Mutations in a nanobody designed against a Photobacterium ASCH domain-containing protein

The target was an ASCH domain-containing protein from Photobacterium: MLKMAIIDLLFLSRFEEDILAGKKTITIRDEADSHYEVGSRVNGVIYEESRVFCQLDITGVEPVSIDALNQSHAERENMPLSVLKDVLEEIYPKTRDLYVVSFQLVAK

The starting nanobody, numbered sequentially rather than by an antibody scheme, was: QLQLVESGGGLVQAGGSLRLSCTASGFTSYMGWFRQGPGKEREFVASILAKSGITYYADSVKGRFTISRDNAKNTLYLQMNSLKSEDTAVYYCAALRELFFGSGPSWDYWGKGTRVTVSS

Folding the sequences together gives this model.
């Protein structure tokens, strides 16, 4: 029986520490990078090095406008709300329609 | 057409310091440094987001190298301290106009490189 390949979820390397510490439990993506299946397990991968650093269980995928982001999102991203919006506008300059991908770090 | 021009390479003794520069001909959202040592594959060194200033470093250079950017000059810097012989390489500036996670990393623009030689 052919096993399904594990899907990679890419993160800028800056966020590795926060994810491993359980301080970052969501990532916010555009539509093209929002097709994660709730209940699936994915690899957490460092974007710049293409290095797997953890596994994550996907617990939710919910649409959000960048303009509707609030303090709950900021806390789960482990950054101030204004910084979060600035980072998202820098990463996704062509859309305001984003998705909150929620996850739980898989214990080793 | 975005162009990247590196400078600042040279010969330096182990334990010494060197600062590399890379001037971009236009706006870039994400820039980084890569290097290729003799007989080795090109490897990531450090990167920085233009607006937020988020940085990342390869483990081999953490604590010794500092990446920074002057947005007014479209210039990327790499301060290299406590240099070791294994840091000998051609250092390349690389850039993305826009960062896209969905298709994986794709560094679209590269400089010609600047050579750093660390002697004992």
């Amino acid at each position: 029986m052919l096993k399904m390949a594990i899907i990679d979820l890419l993160f800028l390397s800056r966020f590795e520490e926060d994810i491993l510490a359980g301080k970052k439990t969501i990532t916010i993506r555009d539509e093209a990078d929002s097709h994660y299946e709730v209940g699936s397990r994915v690899n957490g991968v460092i974007y710049e090095e293409s290095r797997v650093f953890c596994q994550l269980d996907i617990t939710g995928v919910e649409p959000v406008s960048i303009d509707a982001l609030n303090q709950s999102h900021a806390e789960r991203e482990n950054m101030p709300l204004s910084v979060l919006k600035d980072v998202l506008e820098e990463i996704y300059p062509k859309t305001r329609d984003l998705y909150v991908v929620s996850f739980q770090l898989v214990a080793k | 057409q975005l162009q990247l021009v590196e400078s600042g390479g040279g010969l330096v003794q182990a334990g010494g310091s060197l600062r590399l520069s890379c001037t971009a001909s236009g706006f870039t959202s994400y820039m980084g440094w890569f290097r290729q040592g003799p007989g080795k594959e090109r490897e990531f060194v450090a990167s920085i987001l233009a607006k937020s200033g988020i940085t990342y470093y390869a483990d081999s250079v953490k604590g010794r190298f500092t990446i920074s950017r002057d947005n007014a000059k479209n210039t990327l810097y790499l301060q290299m301290n406590s240099l070791k012989s294994e840091d000998t390489a051609v250092y390349y500036c690389a850039a993305l106009r826009e960062l896209f996670f969905g298709s994986g990393p794709s560094w679209d623009y590269w400089g010609k490189g600047t050579r750093v030689t660390v002697s004992s």

The structures and binding effects described here, however plausible, were computed and not measured.

1. The first variant combined Gly102Ser and Ser106Gly in the binder. Gly102 had only grazed target Asp33, and Ser106 had made similarly faint contact with target Tyr47. The predicted effect was positive, and the variant became the incumbent. Ser102 rested against target Ala32 and Asp33, while the Gly106 backbone hydrogen-bonded to target Tyr47. Serine probably offered a little more surface, and glycine may have let the main chain approach more closely, although their contributions were not separated.

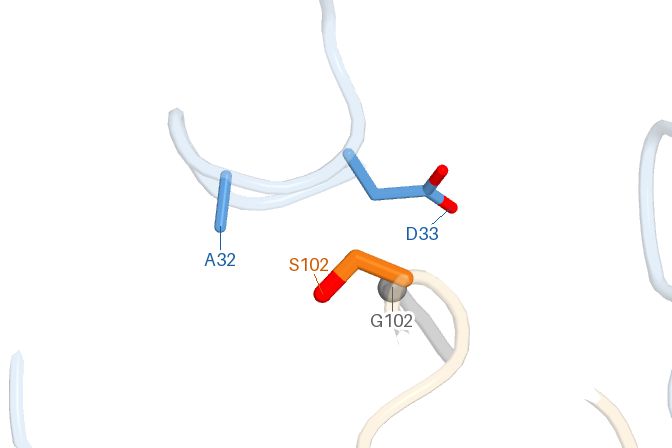
Gly102Ser beside target Ala32 and Asp33, with the old side chain in gray, the new one in orange and target residues in blue. Dashes in these pictures mark polar contacts in a single prediction; the text counts only contacts that most of the models share.

2. Next came Ser29Gln and Ser52Thr. Ser29 had scarcely reached target Glu90, whereas Ser52 had held it through backbone and side-chain hydrogen bonds. The pair was predicted to boost binding and was carried forward. Gln29 hydrogen-bonded to the Glu90 backbone, plausibly because of its longer reach. Thr52 kept the serine's bonds and added contact with target Asp86 and Val87, as might be expected from retaining a hydroxyl while adding a methyl group. Binder Tyr56 also gained contact with target Arg14.

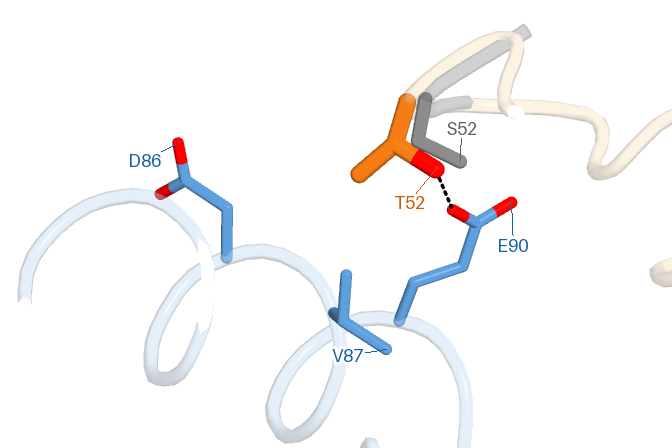
Ser52Thr with target Asp86, Val87 and Glu90.

3. Gln29Ser and Ser102Gly restored two starting residues. In the incumbent, Gln29 had bonded to the backbone of target Glu90, and Ser102 had lain against target Ala32 and Asp33. The predicted effect was negative, so the incumbent stayed. Ser29 hardly reached Glu90, and Gly102 had no persistent partner. At least one of the two larger side chains therefore seemed to be useful.

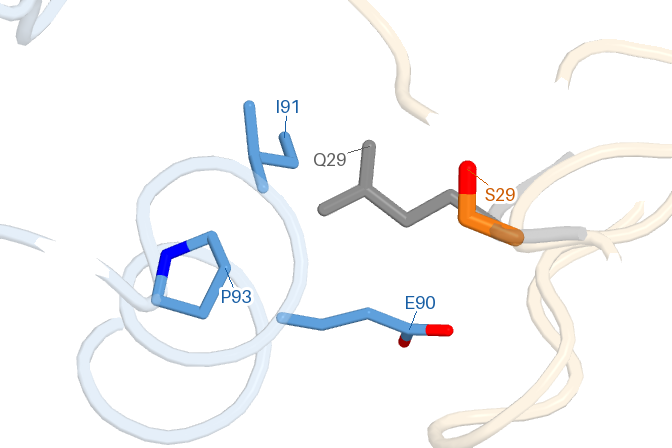
Gln29Ser with target Glu90, Ile91 and Pro93.

4. Thr55Ser was paired with Leu99Ile. Thr55 had brushed target Arg14, and Leu99 had sat against a hydrophobic patch formed by target Leu12, Tyr47 and Ile91. Together the mutations were predicted to boost binding, and both were kept. Ser55 remained peripheral, while Ile99 touched Leu12 and Tyr47 but, in this model, not Ile91. The branching of isoleucine may have suited the loop, but the contacts did not explain the gain.

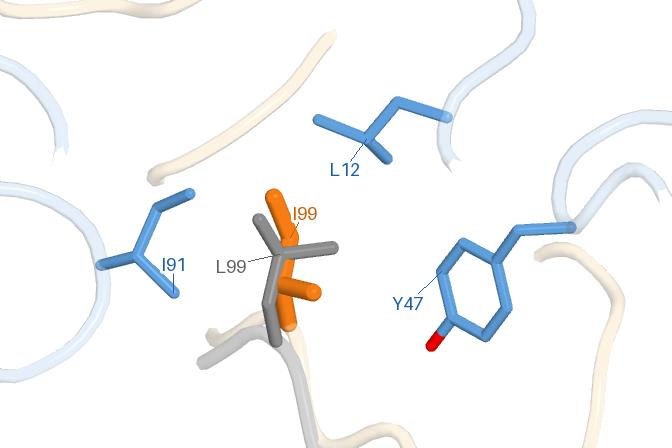
Leu99Ile with target Leu12, Tyr47 and Ile91.

5. This variant carried Ala50Ser, Ser103Lys and Trp107Phe. The Ala50 backbone had bonded to target Glu90, Ser103 had lacked a regular partner, and Trp107 had leaned on target Glu48 while hydrogen-bonding to its backbone. The predicted effect was positive, and all three entered the incumbent. Ser50 preserved the backbone bond, Lys103 just reached target Tyr47, and Phe107 stayed against Glu48 without a hydrogen bond. Elsewhere, binder Gln29 settled against Glu90 and binder Phe101 against target Asp33, while binder Thr52 lost target Val87. The tryptophan's bond was apparently dispensable, and lysine may have complemented the acidic surface, but no single mutation could be credited.

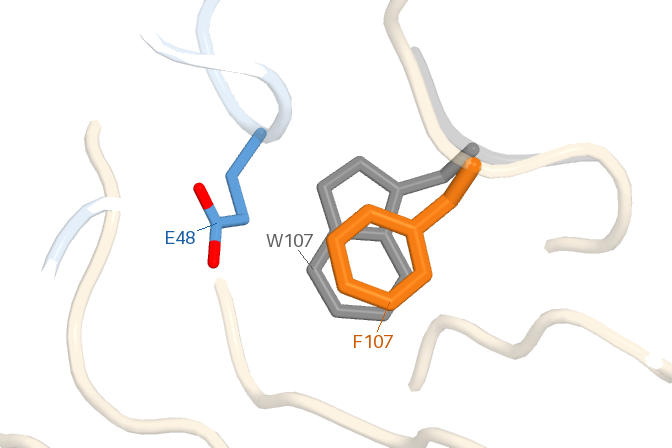
Trp107Phe with target Glu48.

6. Ile54Leu and Leu96Val exchanged one aliphatic residue for another at each site. Ile54 had contacted target Arg14, and Leu96 had rested on target Tyr47. Predicted to boost binding, this variant replaced the incumbent. Leu54 spanned target Arg14 and Val87, the shorter Val96 drew back from Tyr47, and binder Tyr30 gained contact with that ring. Leucine may have fitted its site better, or trimming position 96 may have let the two tyrosines meet.

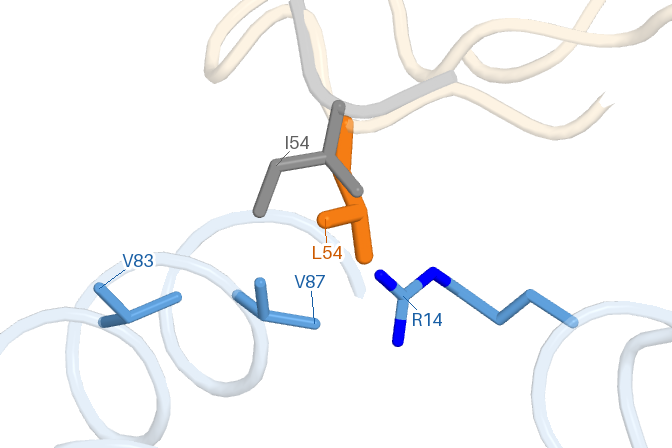
Ile54Leu with target Arg14, Val83 and Val87.

7. Lys51Glu came with Ser55Met. Lys51 had lain along target Glu90 and bonded to it through the backbone, while Ser55 had only skimmed target Arg14. The pair was predicted to diminish binding and was dropped. Both new residues made much the same contacts as before. Binder Ile99 gained contact with target Tyr47, but the salt bridge from binder Glu98 to target Lys94 disappeared. That loss, and repulsion from a new carboxylate beside Glu90, were plausible causes.

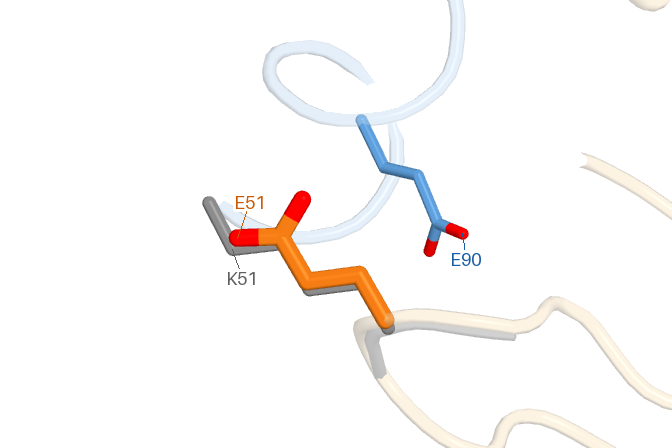
Lys51Glu with target Glu90.

8. Tyr30His and Leu49Asp were tried together. Tyr30 had contacted target Leu12, Tyr47 and Glu48, hydrogen-bonding to the last, and Leu49 had rested against target Glu90. The predicted effect was strongly negative, and the incumbent stood. The variant could not be placed reliably on the target, so there were no new contacts to interpret. On chemical grounds, histidine would cover less of the hydrophobic patch, and aspartate would put a negative charge next to Glu90.

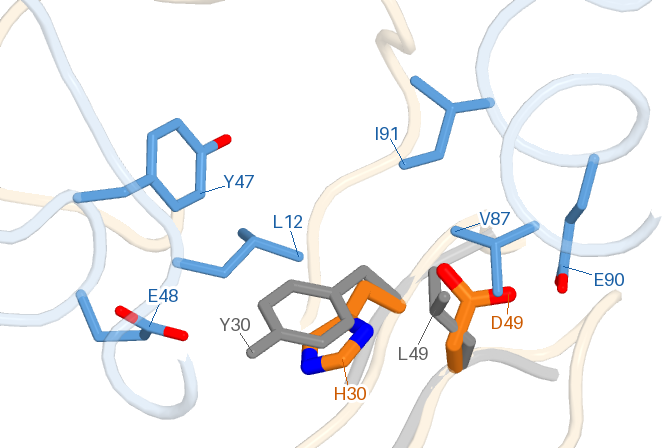
Tyr30His and Leu49Asp laid onto the incumbent's pose, with target Leu12, Tyr47, Glu48, Val87, Glu90 and Ile91.

9. The next mutations were Phe101Gln and Gly106Phe. Phe101 had nestled among target Leu10, Leu12, Arg29, Asp33 and Tyr47, and Gly106 had shared a main-chain hydrogen bond with Tyr47. The variant was predicted to diminish binding greatly and was set aside. Gln101 merely grazed target Asp30, while Phe106 lay on target Glu49 and Ser50 without the bond. Binder Phe100 moved onto target Leu10 and Leu12, binder Pro105 lost Leu10, and binder Gln29 gained target Ile91. The loop seemed to have rearranged after losing a ring at one site and acquiring one at another.

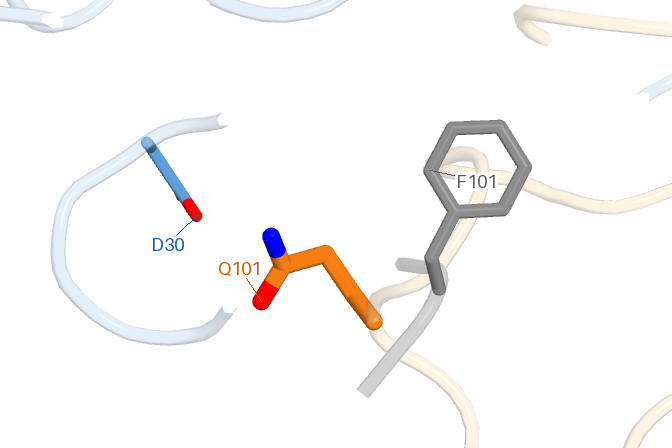
Phe101Gln with target Asp30, the incumbent laid onto the variant's pose.

10. Ser47Asn was combined with Ile99Phe. Binder Ser47 had made marginal contact with target Glu48, and Ile99 had touched target Leu12 and Ile91 in the incumbent. Here the predicted effect was negative, and neither mutation was kept. Yet Asn47 hydrogen-bonded to target Ser13 and Glu48, Phe99 and binder Val96 both gained target Tyr47, and the binder Ser55 backbone bonded to target Arg14. Against this, binder Gln29 lost its packing against target Glu90, as did binder Phe44 against Glu48. The larger side chains may have won local contacts at the expense of the overall fit.

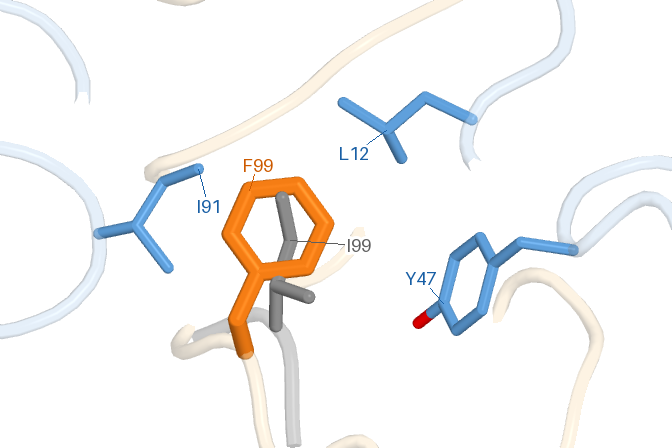
Ile99Phe with target Leu12, Tyr47 and Ile91.

11. Leu49Glu and Pro105Ile followed. Leu49 had leaned on target Glu90, and Pro105 had fitted against target Leu10, Tyr47 and Ser50. A large negative effect was predicted, leaving the incumbent in place. No trustworthy arrangement of the complex emerged. Glutamate may have been repelled by Glu90, and replacing proline may have removed a restraint on the loop's shape.

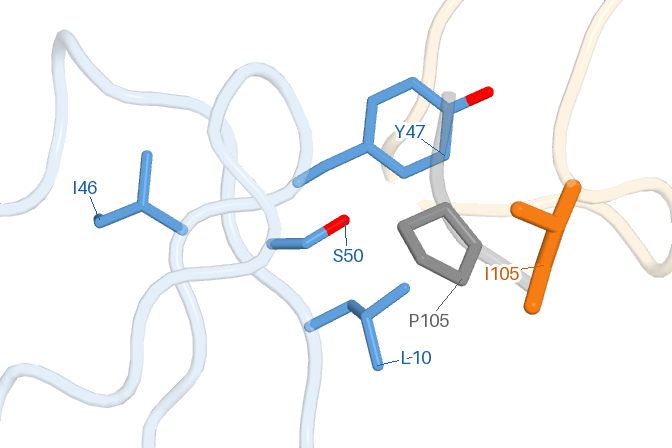
Pro105Ile with target Leu10, Ile46, Tyr47 and Ser50.

12. Gln29Lys and Tyr30Thr altered neighboring binder residues. Gln29 had touched target Glu90 and bonded to its backbone, while Tyr30 had covered target Leu12 and Tyr47 and bonded to target Glu48. The combination was predicted to diminish binding sharply and was discarded. Its position on the target was too uncertain to assign contacts. Threonine was probably too short to stand in for tyrosine despite its hydroxyl, though lysine may have shared the blame.

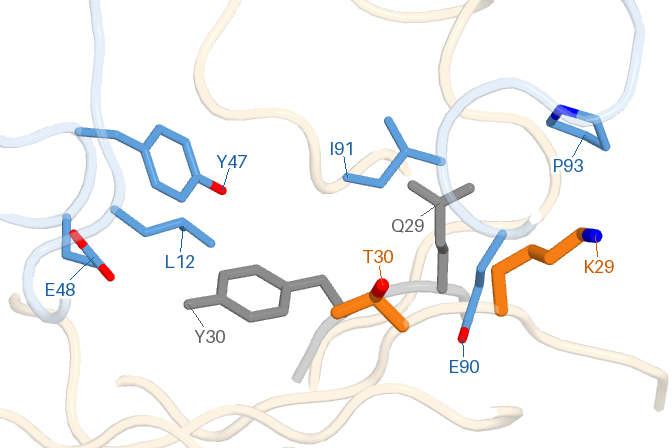
Tyr30Thr and Gln29Lys with target Leu12, Tyr47, Glu48, Glu90, Ile91 and Pro93.

13. Another variant joined Tyr30Asn to Phe101His. Both original rings had touched target Leu12 and Tyr47, with Tyr30 also engaging target Glu48, and Phe101 reaching target Leu10, Arg29 and Asp33. The predicted effect was strongly negative, so the incumbent was retained. Asn30 kept only a hydrogen bond to Glu48, and His101 found no lasting contact. Binder Ser47 and Leu49 picked up target Glu48 and Leu12, respectively, while binder Gln29 and Phe34 lost their packing against target Glu90 and Glu48. Smaller polar side chains apparently could not replace the rings' hydrophobic cover.

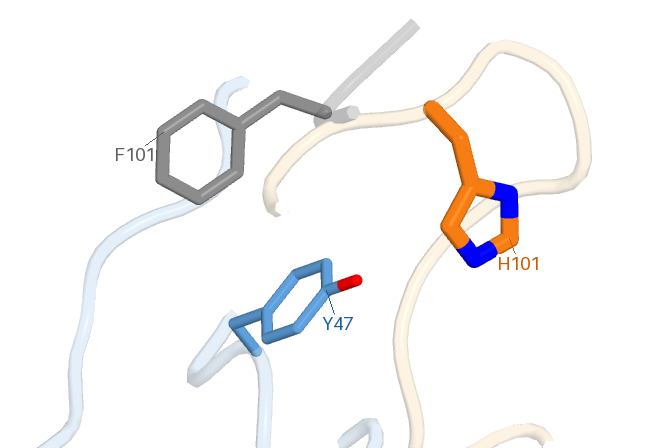
Phe101His with target Tyr47, the incumbent laid onto the variant's pose.

14. Phe101Leu was tested with Gly106Glu. Phe101 had occupied the site lined by target Leu10, Leu12, Arg29, Asp33 and Tyr47, and Gly106 had bonded to the Tyr47 backbone. These mutations were predicted to diminish binding greatly and were not adopted. Leu101 retained only Arg29 and Tyr47, Glu106 lost the bond and hardly met Tyr47, and binder Ile99 lost target Ile91. Leucine, though hydrophobic, seemed unable to fill the ring's place, while glutamate probably disturbed the backbone pairing.

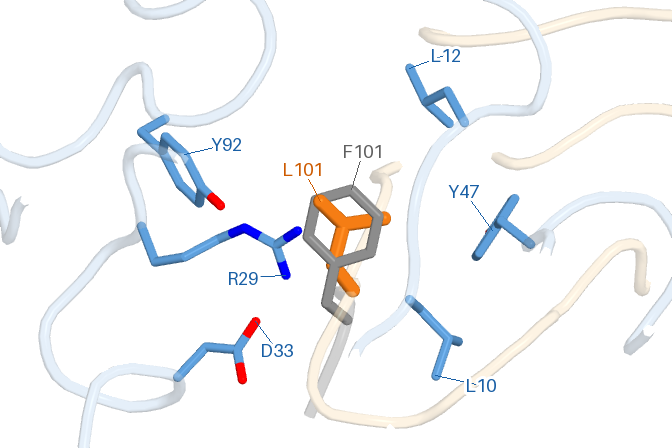
Phe101Leu with target Leu10, Leu12, Arg29, Asp33, Tyr47 and Tyr92.

15. Leu49Thr accompanied Gly106Ile. Leu49 had sat against target Glu90, and Gly106 had paired with the main chain of target Tyr47. The predicted effect was negative and large, and the incumbent remained. Thr49 only brushed target Leu12 and Glu90, and Ile106 grazed Tyr47 without the bond. Binder Ile99 gained Tyr47, but binder Gln29 and Phe101 lost their packing against target Glu90 and Asp33, respectively. Threonine may have offered too little nonpolar surface, and isoleucine probably restricted a backbone that needed to come close.

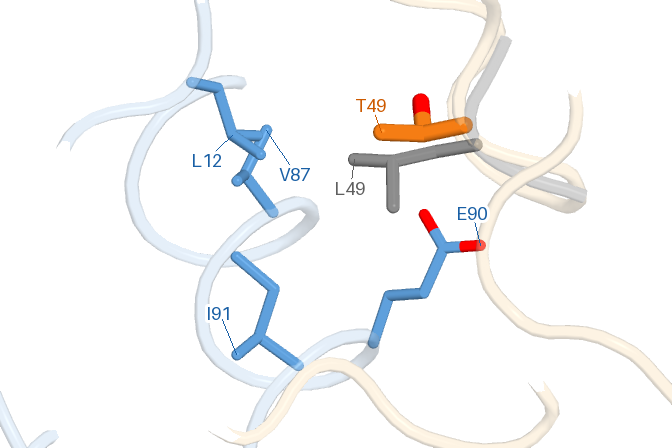
Leu49Thr with target Leu12, Val87, Glu90 and Ile91.

16. Lys51Arg was paired with Gly106Glu. Lys51 had contacted target Glu90 and bonded to it through the backbone, while Gly106 had bonded to target Tyr47. The variant was predicted to diminish binding and was not kept. Arg51 preserved the lysine's charge and contacts, but Glu106 lost the bond. Binder Pro105 gained a backbone bond to target Ser50, binder Ile99 traded target Leu12 for Tyr47, and binder Phe101 lost target Asp33. Gly106Glu was the likelier cause, and the larger drop in variant 14 suggested that Phe101Leu had carried its own cost.

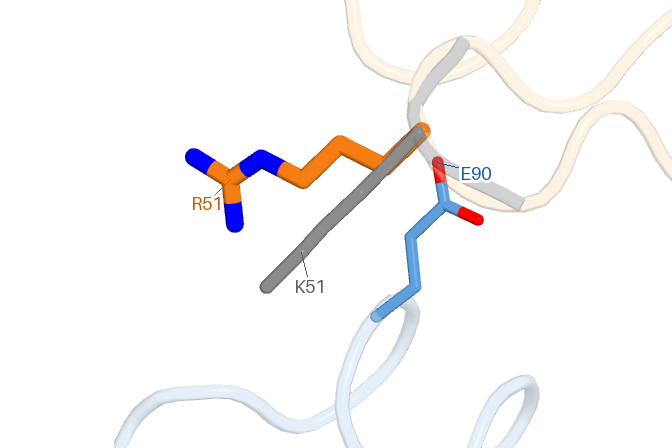
Lys51Arg with target Glu90.

The best design overall was variant 6, which carried Ser29Gln, Ala50Ser, Ser52Thr, Ile54Leu, Thr55Ser, Leu96Val, Leu99Ile, Gly102Ser, Ser103Lys, Ser106Gly and Trp107Phe. Relative to the start, the predicted effect was strongly positive, and the interface was modelled with confidence.

Its sequence was: QLQLVESGGGLVQAGGSLRLSCTASGFTQYMGWFRQGPGKEREFVASILSKTGLSYYADSVKGRFTISRDNAKNTLYLQMNSLKSEDTAVYYCAAVREIFFSKGPGFDYWGKGTRVTVSS

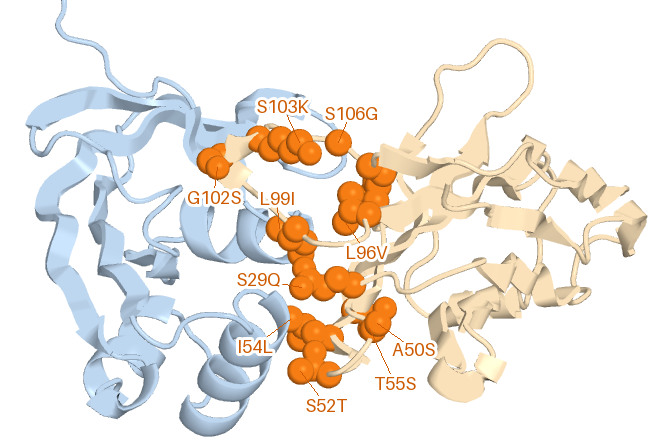
The final complex, with the target in pale blue, the binder in pale orange and side chains that differ from the start as orange spheres.

Against this target, the predictions favored a binder that covered the hydrophobic patch of target Leu10, Leu12 and Tyr47, using the large aromatic side chains of Tyr30 and Phe101 with support from Ile99 and Pro105. They also favored glycine at binder position 106, the only residue tried there that hydrogen-bonded to the backbone of target Tyr47.

Target Glu90 formed the other center of the modelled interface. The preferred binder surrounded it with backbone hydrogen bonds from positions 50 to 52, a small hydroxyl-bearing residue at 52, the long amide of Gln29 and a nonpolar Leu49. Around these centers, binder Phe34, Phe44 and Phe107 lay against target Glu48, binder Leu54 and Tyr56 covered target Arg14, and binder Glu98 paired with target Lys94.

The predictions disfavored variants with acidic residues at binder positions 49 or 51, smaller or more polar residues at 30 or 101, or bulky residues at 106. Because mutations always came in groups, these preferences remained inferences, but the gains came mostly from modest changes that left the aromatic core and the bonds to target Glu90 intact.